The target is translation initiation factor 1A from Thermoproteaceae.

Target sequence: MARLRIINFYRSAYCSAMSEFRLPGEGEILGKVIEMLGDGRFKVICADGQIRVARLPGRLRRRLWLKAGDYVIVALWDFDREKGDIVHKYEKRDVEELKRRGFAEAIEALDSYA

Starting nanobody, numbered sequentially rather than by an antibody scheme: EVKLVESGGGLVQPGGSLRLSCAASGSVSSILAMGWYRQTPGKQRDLVADIAKWGRIFYGDSVKGRFTISRDNTKNTVYLQMNSLKPEDTAVYYCYGRVLGGILYWGQGTQVTVSS

This is the structural model for those sequences.
């Protein structure tokens, strides 16, 4: 069991880096930033076809720089589905992994938005 | 052009069930979400349910737990299963389809009447 535990630890550490790859979950949707609106607000085209004004919460403003073309996860507001919070930004190096995780068509649709 | 055709409305007693269908045709690959609104006379339109191609299902608070939206991608058809119907559910139900950029296409509506 020690040999299997070492292998599982290695796979767990490597898989943890892979499983820490953030995907949209419940109440969340993939989007692409199309415009910076100021005051931490962004216009985002989302994978359900809707354009939303999304807010970058204060705790993330210190860590994330967003620009047009960035792919993001938007957490939709429960009482106003026209709005949401940006909860994650994908770096350029992460976009290919996002495609492999089943979002290739969604990215293609978002990229077709002028 | 996206064309939407609703069916399945009618008269039902309280506590009963109905299943609405909305079949999409035309440029169906452009549809990223489909859903239902309902219009009660004298009231504002209610969002009933929304199902996105790559997103989550949404239900309005008044129908949560009683209505179920589902999609058959091979038929480009969305269904609304309405259970435990109440008189307050009486409305014209409109199917919609959303394409990229927030543009909506609408069906012509189907009447649902819940009456004893």
């Amino acid at each position: 069991m020690a040999r299997l535990r070492i292998i599982n630890f290695y796979r767990s550490a490597y898989c943890s880096a892979m499983s820490e790859f953030r995907l949209p979950g419940e109440g969340e949707i993939l989007g692409k930033v199309i415009e910076m609106l100021g005051d931490g607000r962004f216009k985002v085209i989302c994978a359900d076809g809707q354009i939303r004004v999304a807010r970058l919460p204060g705790r993330l403003r210190r860590r994330l720089w967003l620009k047009a073309g960035d792919y993001v996860i938007v957490a939709l507001w429960d009482f106003d589905r026209e709005k949401g919070d940006i909860v994650h930004k994908y770096e350029k190096r992460d976009v290919e992994e996002l495609k492999r995780r089943g979002f290739a068509e969604a990215i293609e649709a978002l990229d077709s938005y002028a | 052009e996206v064309k939407l055709v609703e069916s399945g409305g009618g008269l039902v007693q309280p506590g009963g069930s109905l299943r609405l269908s909305c079949a999409a045709s035309g440029s169906v690959s452009s549809i990223l979400a489909m859903g239902w609104y309902r219009q009660t006379p004298g009231k504002q339109r209610d969002l009933v349910a929304d199902i996105a191609k790559w997103g989550r299902i949404f239900y309005g608070d008044s129908v949560k737990g009683r209505f179920t939206i589902s999609r058959d991608n091979t038929k480009n058809t969305v269904y609304l299963q309405m259970n435990s119907l109440k008189p307050e559910d009486t409305a014209v139900y409109y199917c919609y389809g959303r394409v990229l950029g927030g543009i909506l296409y609408w069906g012509q509506g189907t009447q649902v009447t819940v009456s004893s």

Nothing here comes from measurement: the structures and the effects on binding are all predicted.

The binder's L104, in CDR3, has no steady contact with the target. If L104E were adopted, would it be worth keeping? Yes, predicted binding improves. E104 makes no steady contact either, so the contacts do not explain the gain. This variant becomes the parent, the design on which further substitutions are made.

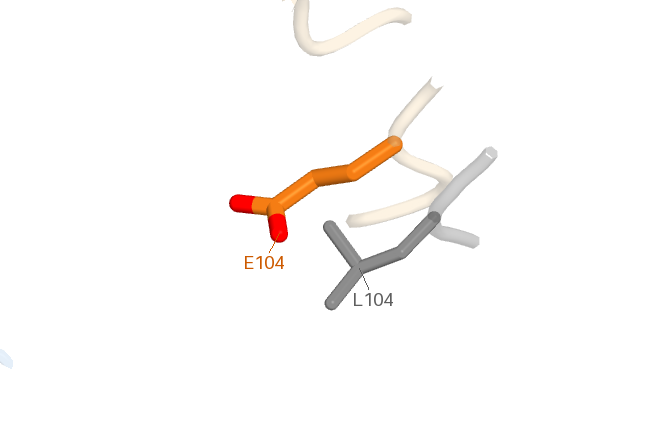
Close-up of L104E, with the old side chain gray and the new one orange; target residues, blue in these views, are too distant to be drawn here. In every panel, a dashed line is a polar contact in that particular model; the description keeps to bonds found in a majority of the models.

In CDR1, the binder's A33 rests against the target's loop residue D48. Does the A33T variant hold onto the target as well as the parent? No, it is predicted to hold on less well. T33 forms a hydrogen bond to the D48 backbone, but the binder's R98 loses its own bond to that backbone, while L32 leaves the target's A47 and R56 leaves its L76. The branched side chain probably crowds a close fit, costing more than the new bond returns. A33 stays.

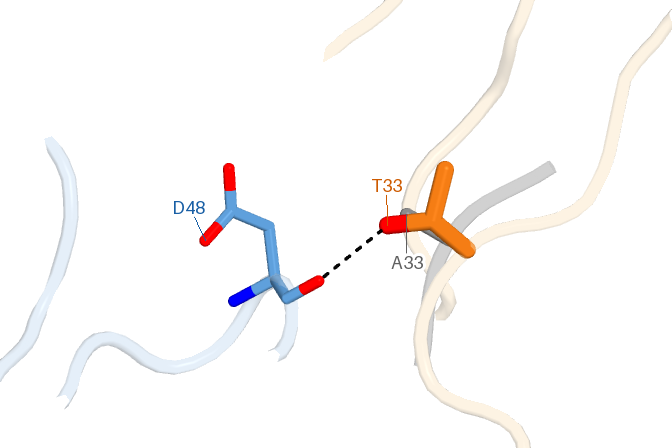
Close-up of A33T with the target's D48.

The binder's G102, in CDR3, forms a backbone-to-backbone hydrogen bond with the target's strand residue G49. Is the G102P variant a weaker or stronger partner? Far weaker, the prediction suggests. No reliable bound arrangement emerges. Proline has no backbone NH and restricts the chain's shape, and either property could disrupt the pairing with G49. The parent is unchanged.

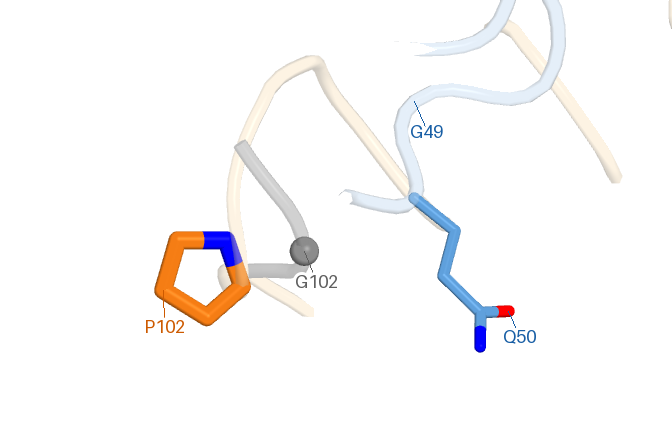
Close-up of G102P with the target's G49 and Q50.

G55, in the binder's CDR2, makes no lasting contact with the target. Is the G55D version a better binder than the parent? No, it is predicted to be poorer. D55 finds no steady partner, and the neighboring R56 loses contact with the target's L76. Glycine may allow a loop shape that residues with side chains adopt less easily, and it is retained.

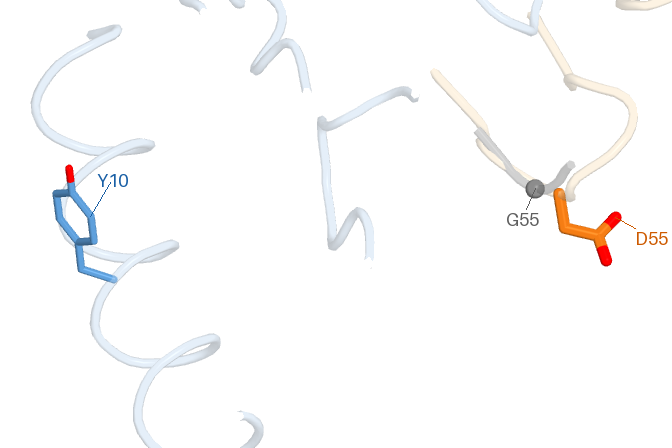
Close-up of G55D with the target's Y10.

G55W puts a large aromatic ring at that same noncontacting position. What is the verdict: tighter, looser or the same binding? Looser, as modelled. W55 only grazes the target's R101 and F103. Since an acidic and an aromatic replacement both do worse, the loss of glycine's backbone freedom is a likelier cause than charge alone. G55 stays.

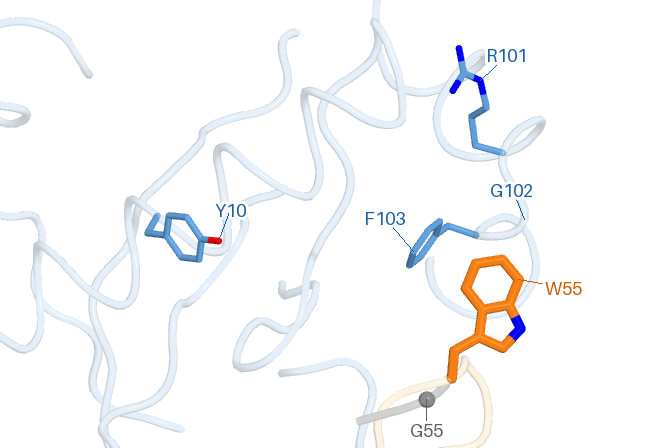
Close-up of G55W with the target's Y10, R101, G102 and F103.

The binder's D50, in CDR2, forms a salt bridge with the target's R81 but also lies near the like-charged D48. Would D50N be worth adopting? No, predicted binding declines sharply. The variant cannot be placed on the target with confidence. Asparagine keeps roughly the same shape without the charge, which suggests that the attraction to R81 outweighs any repulsion from D48. D50 is kept.

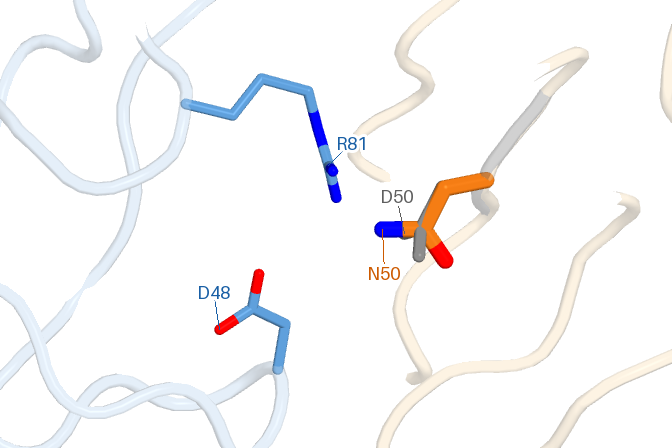
Close-up of D50N, with the variant laid onto the parent's pose, showing the target's D48 and R81.

The binder's R56, also in CDR2, forms a salt bridge with the target's D48 and touches L76, while sitting near the target's positively charged R52 and R81. Does the R56Y variant hold on as well as the parent? Yes, and it is expected to do even better. Y56 lies against I29, D48 and L76 and donates a hydrogen bond to D48, although the binder's W54 loses contact with A47. Tyrosine seems to suit this mixed surface: its ring covers hydrophobic residues, its hydroxyl can satisfy the aspartate, and it brings no positive charge to the arginines. R56Y joins L104E in the parent.

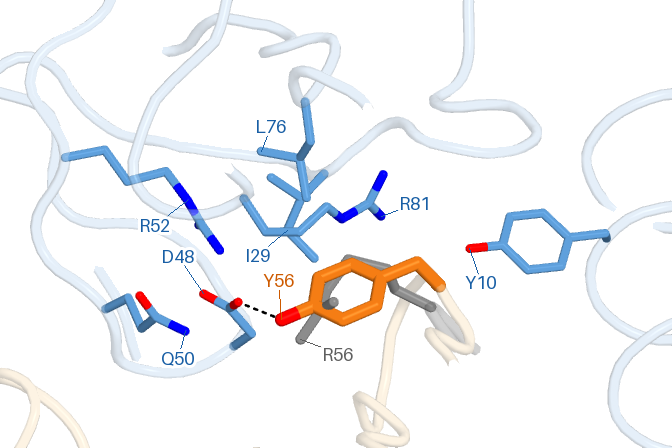
Close-up of R56Y with the target's Y10, I29, D48, Q50, R52, L76 and R81.

Y56I replaces that tyrosine, which touches the target's I29 and L76 and hydrogen-bonds to D48. Is this variant a weaker or stronger partner? Weaker, it appears from the modelling. I56 contacts G27, I29 and L76 but not D48. The binder's A52, W54 and F58 gain contacts with D48, A47 and L76, respectively, yet these do not compensate. Hydrophobic packing alone is apparently not enough here, and Y56 remains.

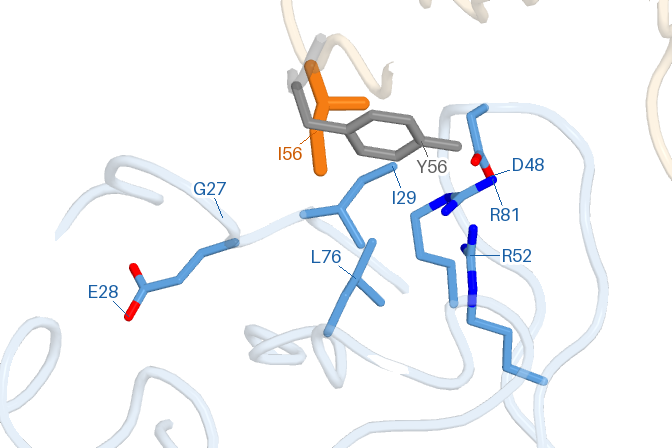
Close-up of Y56I with the target's G27, E28, I29, D48, R52, L76 and R81.

In the current parent, the binder's G55 just brushes the target's E28 and I29. Does G55E make a better binder? No, it is predicted to make a much poorer one. E55 has no steady contact, and the binder shifts on the target. Its A52 and W54 pick up D48 and A47, but L32 loses A47, A33 loses D48, and the hydrogen bond from Y56 to D48 breaks. Repulsion from E28 may contribute, though a need for glycine in this loop better fits all three replacements. G55 is again retained.

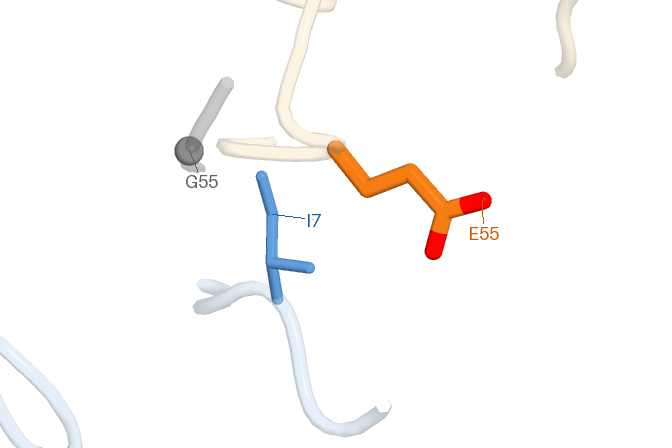
Close-up of G55E, with the parent laid onto the variant's pose, showing the target's I7.

G102S adds a small polar side chain where the binder's backbone bonds to the target's G49. Is binding tighter, looser or the same? Tighter, by prediction. S102 keeps the G49 bond and adds a hydrogen bond to the backbone of the target's I51, though the binder's L100 loses contact with A109. Serine is probably small enough to preserve the backbone pairing while its hydroxyl secures more of the strand. G102S is carried into the parent.

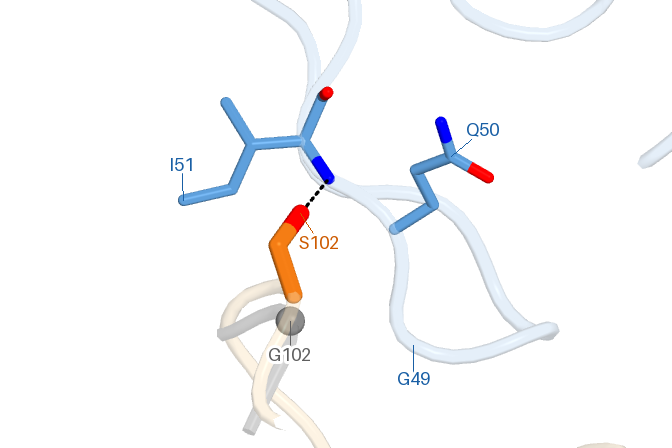
Close-up of G102S with the target's G49, Q50 and I51.

The binder's S102 now bonds to the backbones of the target's G49 and I51. If S102I were adopted, would it be worth keeping? No, computed binding falls steeply. I102 makes only glancing contact with those residues, and both hydrogen bonds are gone. Isoleucine lacks a hydroxyl, and its branched bulk likely holds the backbones apart. S102 stays.

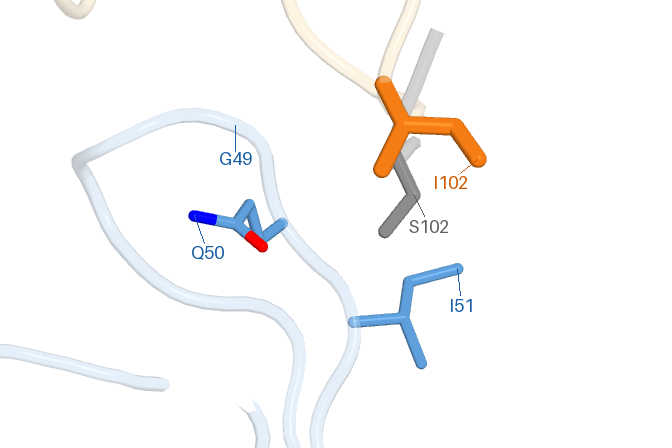
Close-up of S102I with the target's G49, Q50 and I51.

S30, in the binder's CDR1, has no steady target contact. Does the S30K variant hold on as well as the parent? Yes, about as well in the prediction. K30 also finds no partner, and the binder's L100 regains contact with the target's A109 without evident benefit. The lysine probably remains in solvent, where its charge matters little. The parent keeps S30.

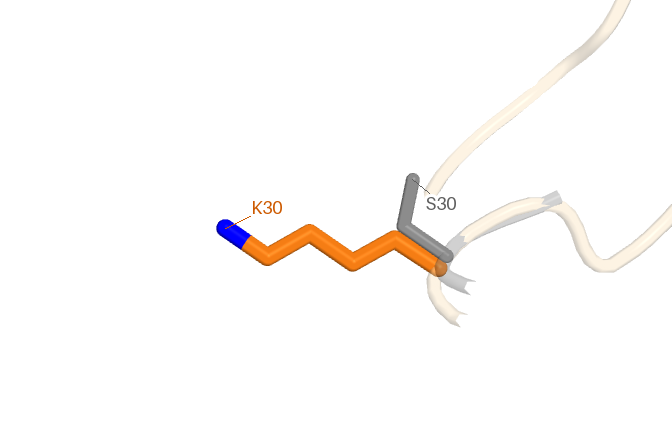
Close-up of S30K, with no target residue near enough to be drawn.

In CDR3, the binder's L100 nestles against the target's strand residue I45 and helix residue Y113. Is the L100I variant a weaker or stronger partner? Apparently neither, as computed. I100 keeps those contacts and adds L110, while the binder's L32 reaches A109. This hydrophobic patch seems to accept either isomer, and additional contacts need not mean an improvement. L100 is left in place.

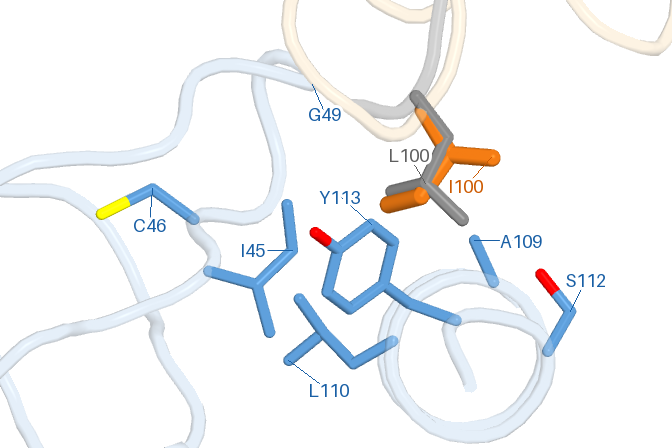
Close-up of L100I with the target's I45, C46, G49, A109, L110, S112 and Y113.

A33H places an imidazole ring where the binder's alanine sits against the target's D48. Is this version a better binder than the parent? No, it is predicted to be far poorer. No dependable complex is obtained. Taken with the threonine result, this suggests that there is little room beside D48, even for a side chain able to form hydrogen bonds. A33 is kept.

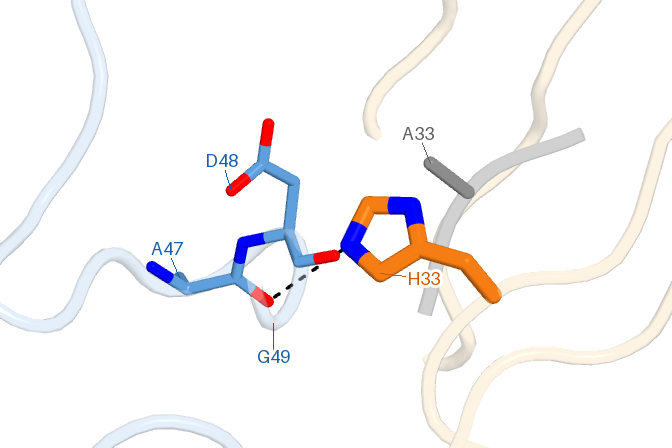
Close-up of A33H with the target's A47, D48 and G49.

Y56I is now made in the parent carrying S102, where the binder's Y56 still touches the target's I29 and L76 and bonds to D48. Is binding tighter, looser or the same? Looser, according to the prediction. I56 contacts only I29, and new contacts from the binder's L47 to R81 and A52 to D48 do not make up the loss. In both backgrounds, tyrosine's reach and hydroxyl appear to matter, so Y56 stays.

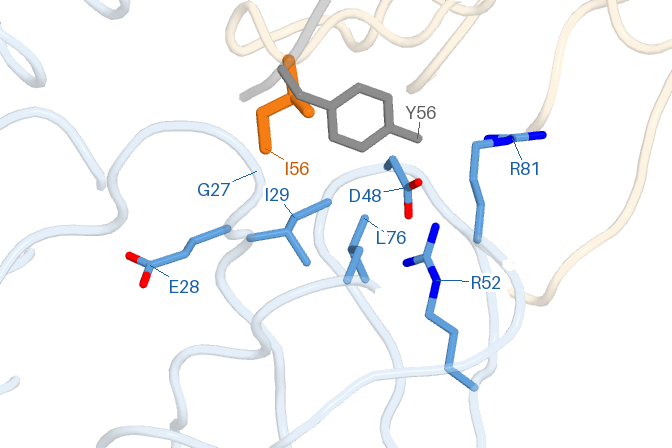
Close-up of Y56I with the target's G27, E28, I29, D48, R52, L76 and R81.

The binder's W54, in CDR2, lies on the target's helix residues E105, A106 and A109. Would W54Y be worth adopting? Not especially; predicted binding barely changes. Y54 keeps E105 and A106 and trades A109 for A47. Either aromatic ring seems able to cover this surface, and W54 is retained.

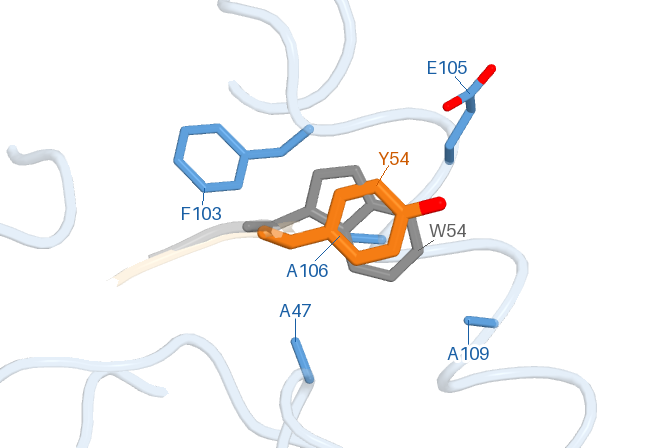
Close-up of W54Y with the target's A47, F103, E105, A106 and A109.

The best design overall carries R56Y, G102S and L104E. It is predicted to bind far better than the starting nanobody, and its interface is modelled with confidence.

Final sequence: EVKLVESGGGLVQPGGSLRLSCAASGSVSSILAMGWYRQTPGKQRDLVADIAKWGYIFYGDSVKGRFTISRDNTKNTVYLQMNSLKPEDTAVYYCYGRVLGSIEYWGQGTQVTVSS

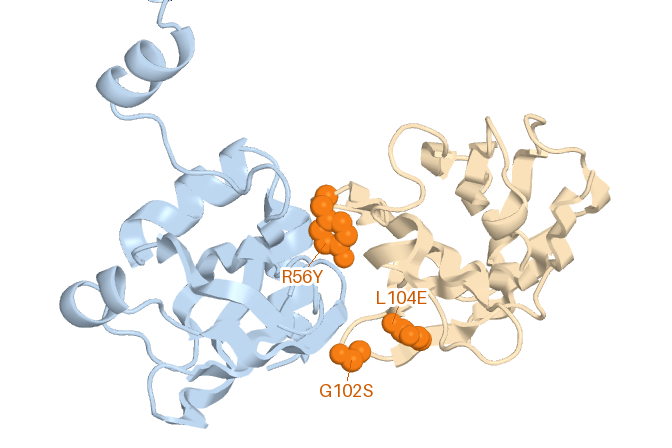
The final complex, with the target pale blue, the binder pale orange and the side chains that differ from the start shown as orange spheres.

The predictions favor a binder that fits closely around the target's A47 to I51 segment. The binder's L32, A33 and R98 contact it, with R98 forming a salt bridge and a backbone hydrogen bond to D48, although L32 and R98 are never varied. Binder positions 101 and 102 pair with the G49 backbone, and position 102 does best with a small serine that also bonds to I51. Position 56 favors tyrosine, which combines packing on the target's I29 and L76 with a hydrogen bond to D48.

Around this center, the predictions favor an acidic residue at binder position 50, near the target's R81, which F58 also contacts. Tryptophan or tyrosine serves at 54 against the helix, and leucine or isoleucine at 100 against the target's I45 and Y113. Glutamate is preferred to leucine at 104, for reasons the contacts do not reveal. The changes to avoid are enlarging A33, replacing G55, neutralizing D50, and putting isoleucine at 56 or either proline or isoleucine at 102.